A binder for acylphosphatase-2 has to settle on a surface where strands, loops and a helix meet, and where arginines, acidic side chains, amides and tyrosine rings lie close together. Every polar group buried there gives up water and needs a partner in return, while nonpolar groups must find a matching shape.

The target sequence is: MSGVTKAAGVLKSVDYEVFGRVQGEPYTEDEARKMGVVGWVKNTRQGTVTGQVQGPEDKVNAMKSWLSKVGSPSSRINRTNFSNEKEISKLDFTGFSTRY

The starting design, a minibinder of 93 residues, is: MTEVQRYLLELLDAVVATDDAAELERLFREAADRITLAEYDGNHPFRDALLIDRYEEIVAADPSLEEEAQERMKRATYFFHDLGTLLEERARQ

Predicted complex (target, then binder):
Amino acid sequence: MSGVTKAAGVLKSVDYEVFGRVQGEPYTEDEARKMGVVGWVKNTRQGTVTGQVQGPEDKVNAMKSWLSKVGSPSSRINRTNFSNEKEISKLDFTGFSTRY
Amino acid sequence: MTEVQRYLLELLDAVVATDDAAELERLFREAADRITLAEYDGNHPFRDALLIDRYEEIVAADPSLEEEAQERMKRATYFFHDLGTLLEERARQ
Repeated sequence: MSGVTKAAGVLKSVDYEVFGRVQGEPYTEDEARKMGVVGWVKNTRQGTVTGQVQGPEDKVNAMKSWLSKVGSPSSRINRTNFSNEKEISKLDFTGFSTRY
Repeated sequence: MTEVQRYLLELLDAVVATDDAAELERLFREAADRITLAEYDGNHPFRDALLIDRYEEIVAADPSLEEEAQERMKRATYFFHDLGTLLEERARQ
């Protein structure tokens, strides 16, 4: 396959928390919107970034990869926890928002 | 509170208080000359907690300002992210 990304048929939900020198929840919002996933992101008082991501499986997997390895330009990610990963029948959000 | 934390508090308050691009650029240039990468990195949780505190204070005083508070915190987040990027670039020279 010469670079065509196949569409996922199933909707997934996953919770995440990113540990390390992480910041830039608006960058997470921007990336999520580019990928076409919904959910939310927030910074914590402990300096982690947490949230939920929902959407087609291939897009959720792409977002998980970004949250684990890429992040915003100045982030240095030590690790990312994913939890409550599951198939869902409908999206629980209409967009992607930053929370405080 | 350390001297650098006091500076960061005053800087964050100034950034949150203005939407003037010229003032934001002045604050950015000042910060880039004042704060080292080590000081920036060592105070990451302090900056995040301060952002959260200021958001909560604005909304508690007037809940109708929630959207404006979010926009001001977003601008401040971009400001400090860009500062961190610049400081990292300088450290690689």

All structures here are computed, and the effect of each substitution is a prediction, not a measurement. Each candidate is built on the best design so far, called the reference, and compared with it. Substituted positions belong to the binder, which faces the target with helices 3 and 4.

## Candidate 1: E88->S

E88, on helix 4, forms salt bridges with the target's R21 and R76. With serine there, predicted binding is about the same, and the reference stays. S88 makes no lasting contact, but the binder's D41 now pairs with R76, which may make up for the loss.

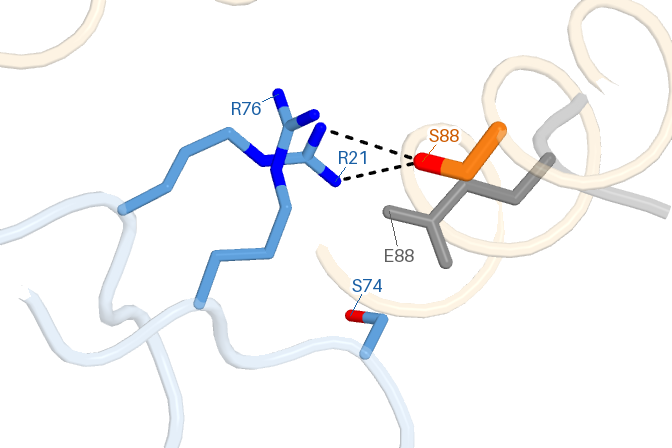
E88->S beside target R21, S74 and R76, with the old side chain gray, the new one orange and target residues blue. In every panel, a dashed line is a polar contact in that particular model; the text follows the consensus of the predictions, so the two can differ.

## Candidate 2: D48->K and T77->D

D48, on helix 3, rests against target N43, and T77, on helix 4, against P26. The candidate comes out ahead in the prediction and becomes the reference.

K48 forms a salt bridge with target E25 and hydrogen bonds to N43 and the V22 backbone. D77 hydrogen bonds to Q23, N43 and Y100, although it lies near the like-charged E25. This polar network probably outweighs the repulsion, but neither substitution can be credited alone.

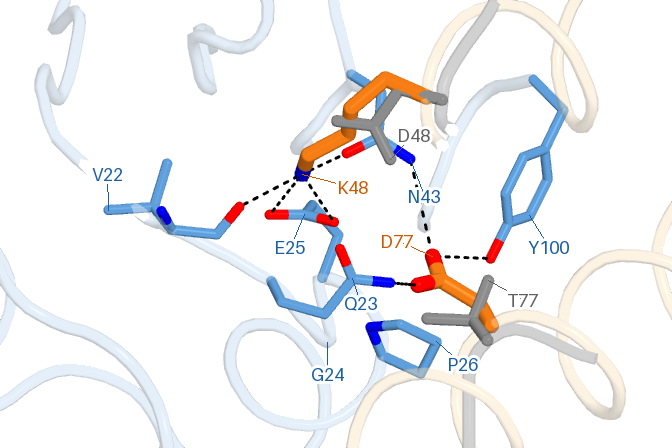
D48->K and T77->D with target V22, Q23, E25, P26, N43 and Y100.

## Candidate 3: P45->A and Y78->R

P45 only grazes target R45, Q46 and G47, while Y78 lies against P26 and Y27 and hydrogen bonds to D30. Predicted affinity rises, and both substitutions are kept.

R78 still covers P26 and forms a salt bridge with D30. A45 remains at the margin, though removing a proline may steady helix 3. Either effect could contribute.

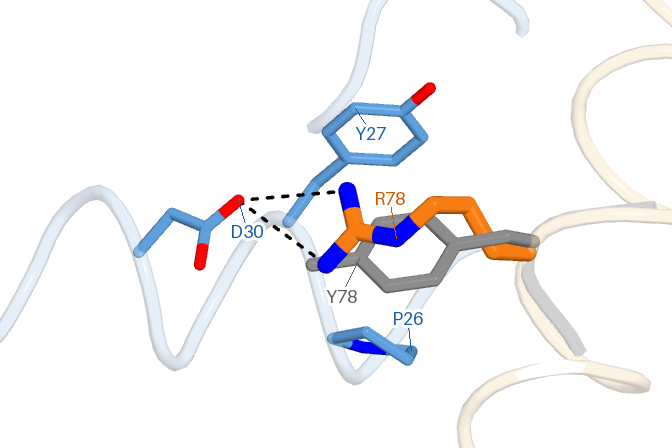
Y78->R with target P26, Y27 and D30.

## Candidate 4: I52->W and M73->T

I52 sits against target N43, T44 and R45, and M73 against Y100. This is a far poorer predicted binder, and it is discarded. The model cannot place it with confidence, so there are no new contacts to interpret. Tryptophan may be too bulky for its site, or threonine too short to reach Y100.

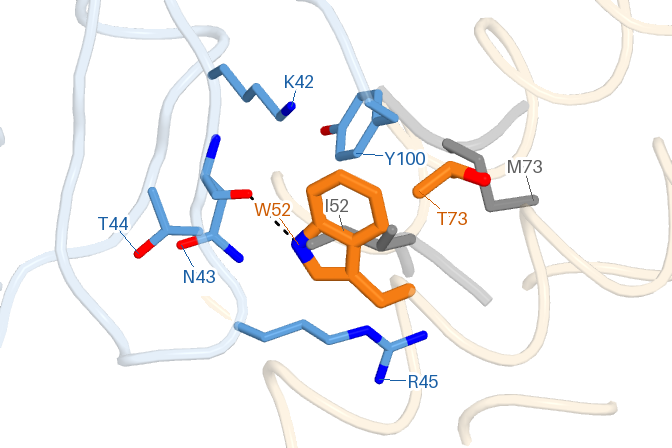
I52->W and M73->T with target N43, T44, R45 and Y100.

## Candidate 5: H44->N

H44 touches target R21, V22 and G47 and hydrogen bonds to the backbone of V22 and G47. Asparagine is predicted to strengthen binding and is carried forward.

N44 bonds to the backbone of G20 and G47, and the binder's D41 switches its salt bridge from R76 to R21. A compact amide may fit this exposed backbone more easily than a ring does.

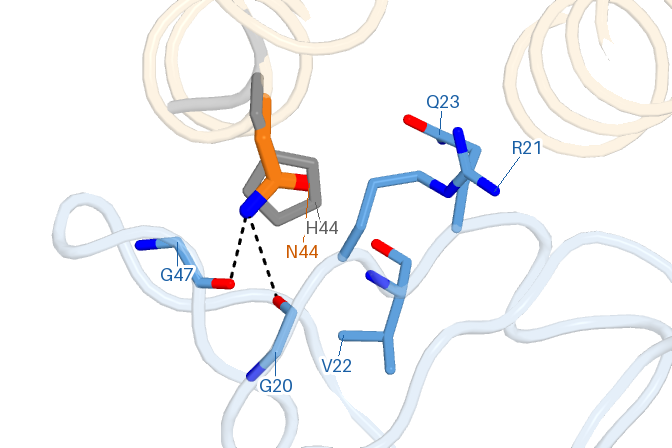
H44->N with target G20, R21, V22 and G47.

## Candidate 6: H81->F

H81 nestles among target Q23, G24, Y27, S72, P73 and S74, hydrogen bonding to the serines. The candidate comes out behind in the prediction and is dropped.

F81 fills much the same space but cannot make those bonds. Although the binder's T85 picks up S74, the pocket seems to need a polar occupant.

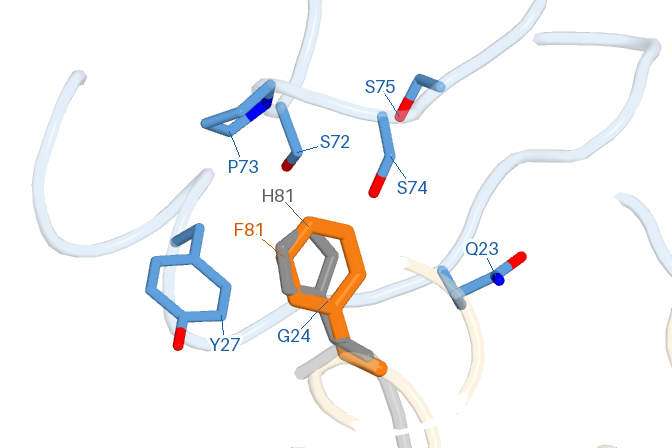
H81->F with target Q23, G24, Y27, S72, P73 and S74.

## Candidate 7: L51->Q

L51, on helix 3, leans on target Y100. With glutamine, predicted affinity falls, so leucine stays. Q51 hardly reaches the tyrosine, and the binder's N44 trades its backbone bonds for one to Q23. The likely cost is the loss of nonpolar cover for Y100.

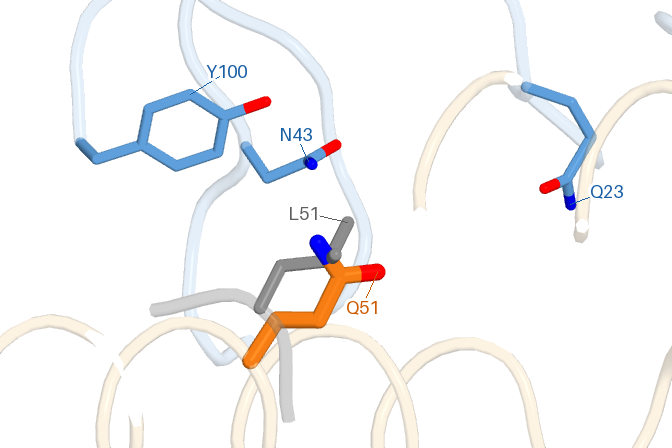
L51->Q with target Q23, N43 and Y100.

## Candidate 8: S64->A and Q70->R

S64, in a binder loop, has no stable target contact, and Q70 just brushes target T98, R99 and Y100. The result is a better predicted binder and the new reference.

R70 lies against Y100, where a long, cationic side chain is a natural partner for an aromatic ring. A64 still makes no contact. The arginine is the more obvious explanation, but it is not tested alone.

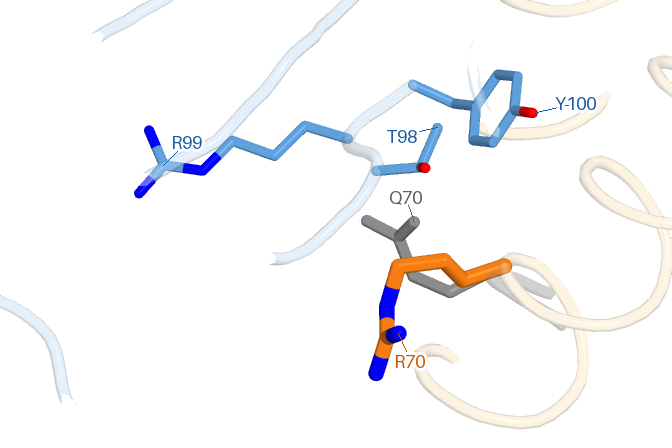
Q70->R with target T98, R99 and Y100.

## Candidate 9: Y55->I

Y55 also rests on target Y100. Isoleucine is predicted to weaken binding sharply and is not kept.

I55 still touches Y100, but the binder's K74 loses contact with T98 and Y100, and R47 loses its bond to Q23. A broad ring may support the surrounding interface in a way that a smaller, branched side chain cannot.

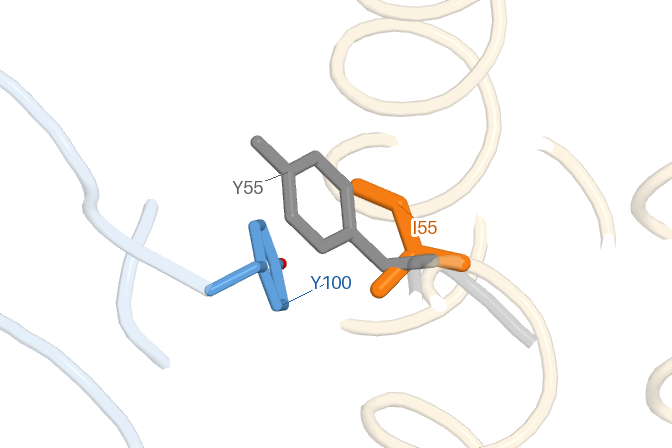
Y55->I beside target Y100.

## Candidate 10: E56->Q

E56 forms a salt bridge with target R45. Predicted affinity holds about level, and the reference is unchanged. Q56 hydrogen bonds to the same arginine, so a neutral partner appears sufficient, perhaps because the binder's D53 already offers R45 a negative charge.

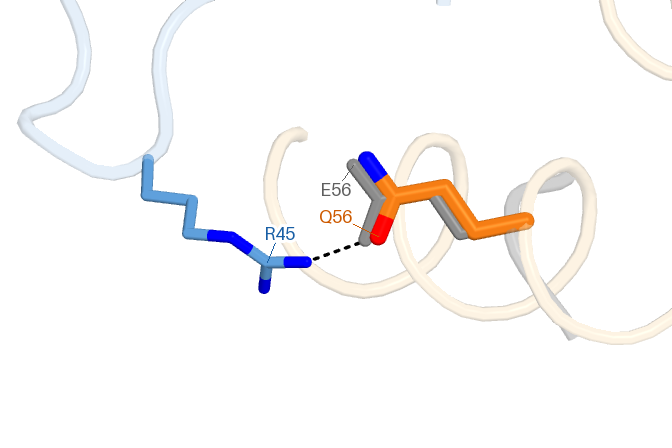
E56->Q beside target R45.

## Candidate 11: Y55->W and H81->Q

Y55 lies against target Y100, and H81 hydrogen bonds to S72 and S74. The candidate roughly ties with the reference in the prediction and does not replace it.

W55 keeps the Y100 contact, while Q81 bonds to S72 and the G24 backbone. Each preserves the character of its position, aromatic at 55 and polar at 81, which may explain the tolerance. A gain at one could also mask a loss at the other.

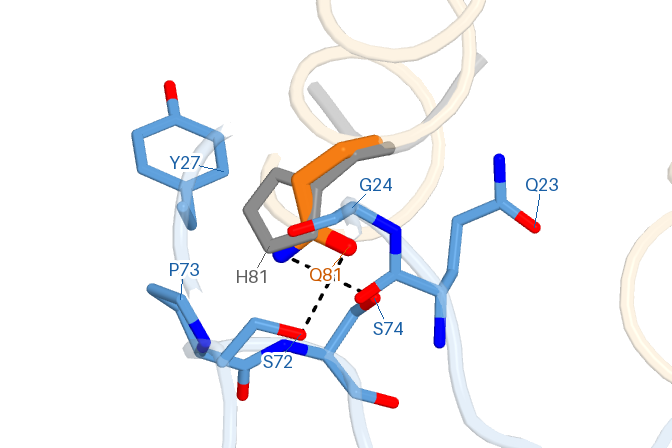
H81->Q with target Q23, G24, Y27, S72 and S74.

## Candidate 12: R70->F and R78->D

R70 contacts target Y100, while R78 lies over P26 and Y27 and pairs with D30. This candidate falls far behind in the prediction, with no reliable bound arrangement, and is set aside. Aspartate at 78 would face the like-charged D30, a plausible cause, but the phenylalanine may share responsibility.

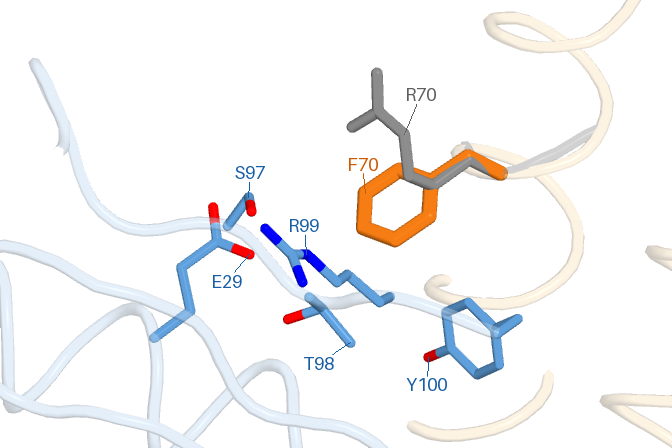
R70->F, with the variant laid onto the reference's pose, near target E29, T98, R99 and Y100.

## Candidate 13: M73->K

M73 contributes nonpolar contact with target Y100. With lysine, predicted affinity falls steeply, and methionine is retained.

K73 forms a salt bridge with E25 instead of lying on Y100. The binder's L51 also loses Y100, and K48 loses its bond to the V22 backbone. The new ion pair apparently cannot repay the disturbed packing.

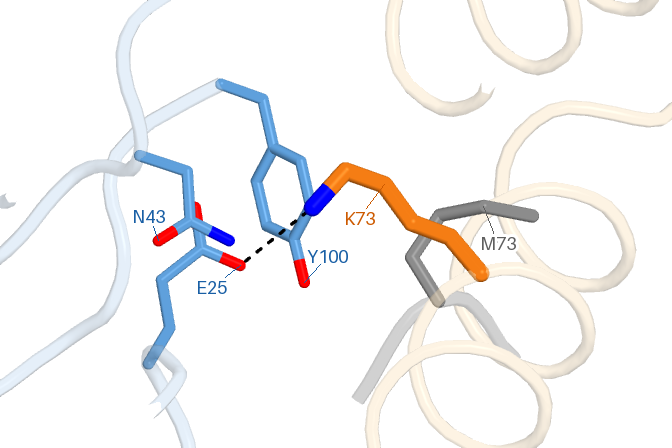
M73->K with target E25, N43 and Y100.

## Candidate 14: E88->A

In the current reference, E88 touches target R21 and pairs with both R21 and R76. Alanine makes little difference to predicted binding and is not adopted. Like serine, it has no persistent contact. These salt bridges seem to earn little, perhaps because water competes for the charges.

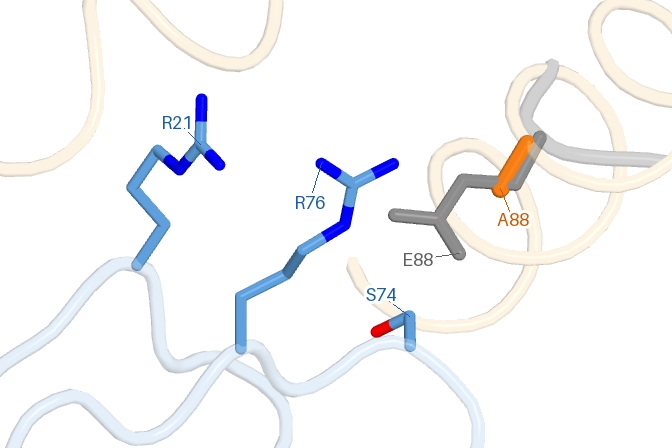
E88->A with target R21, S74 and R76.

## Candidate 15: N44->Q and K48->D

N44 bonds to the backbone of target G20 and G47. K48 pairs with E25 and bonds to N43 and the V22 backbone. Predicted affinity scarcely moves, so the reference stands.

D48 keeps only the contact with N43, but the longer Q44 takes over the V22 backbone while holding G20 and G47. This may be compensation, and it shows that lysine at 48 is dispensable in this combination.

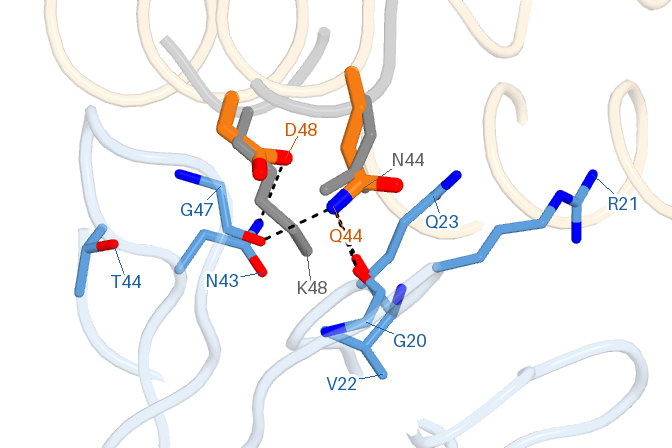
N44->Q and K48->D with target G20, V22, N43 and G47.

## Candidate 16: K74->M

K74 stretches along target P26, T98 and Y100 and forms a salt bridge with E29. Methionine gives a comparable predicted binder, and lysine stays. M74 keeps the same packing without the ion pair, suggesting that the flexible chain matters more than its charge.

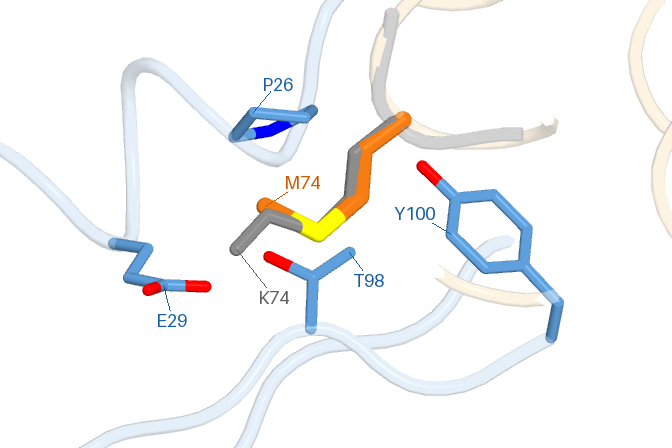
K74->M with target P26, E29, T98 and Y100.

## Candidate 17: E88->L

E88 still pairs with target R21 and R76. With leucine, the candidate comes out ahead in the prediction and becomes the reference.

L88 settles against S74 and R76, and the binder's D41 gains a backbone hydrogen bond with R21. Since serine and alanine change little, removing the charge is unlikely to be the whole reason. Leucine is probably long enough to add nonpolar contact, for instance with the arginine's hydrocarbon stem.

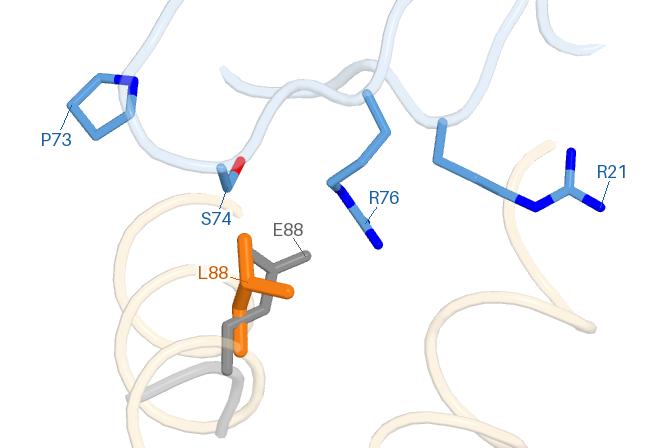
E88->L with target R21, P73, S74 and R76.

## Candidate 18: K74->Y

K74 contacts target P26, T98 and Y100 and pairs with E29. Tyrosine is predicted to weaken binding and is not retained.

Y74 touches P26, E29 and T98 but loses both Y100 and the salt bridge. Methionine gives up that bridge without penalty, so the likelier cause is a rigid ring that cannot follow the surface to Y100.

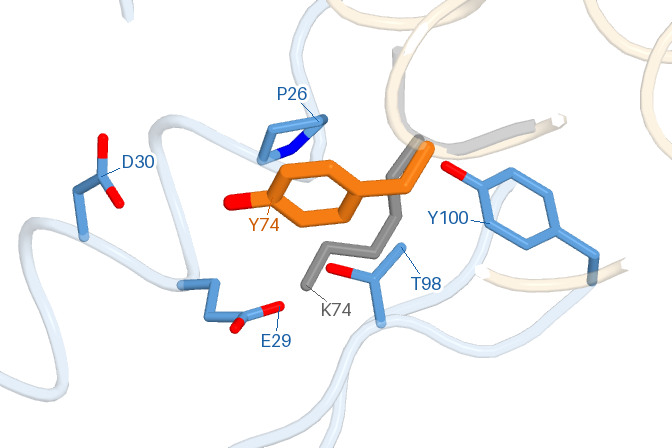
K74->Y with target P26, E29, T98 and Y100.

## The resulting design

Candidate 17 is the best design overall, a far better predicted binder than the start, with a confidently modelled interface. It carries H44->N, P45->A, D48->K, S64->A, Q70->R, T77->D, Y78->R and E88->L.

Its sequence is: MTEVQRYLLELLDAVVATDDAAELERLFREAADRITLAEYDGNNAFRKALLIDRYEEIVAADPALEEEARERMKRADRFFHDLGTLLLERARQ

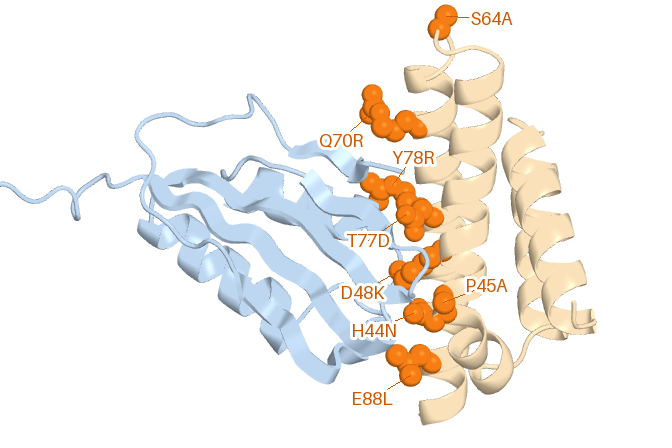
The whole final complex, with the target pale blue, the binder pale orange and the side chains that differ from the start as orange spheres.

## What the target asks of a binder

The predictions favor close packing around target Y100, with leucine at binder position 51, an aromatic ring at 55, methionine at 73 and a long, flexible chain at 74. Arginine at 70 joins this cluster, though its own contribution is not isolated. At 88, leucine against target S74 and R76 is preferred to glutamate or a small residue.

Elsewhere they favor well-placed polar groups: a small amide at 44 for the target's backbone, and a hydrogen-bonding side chain such as histidine at 81 for the loop around S72 and S74. K48 and D77, which share target N43, and R78, which faces D30, also belong to the favored pattern, although each arrives alongside another substitution.

The changes to avoid are those that loosen the Y100 cluster, namely glutamine at 51, isoleucine at 55, lysine at 73 and tyrosine at 74, along with a nonpolar ring at 81. Tryptophan at 52 with threonine at 73, and phenylalanine at 70 with aspartate at 78, are strongly disfavored as pairs. Salt bridges alone are a poor guide, since those at 56, 74 and 88 can each be given up with little predicted cost.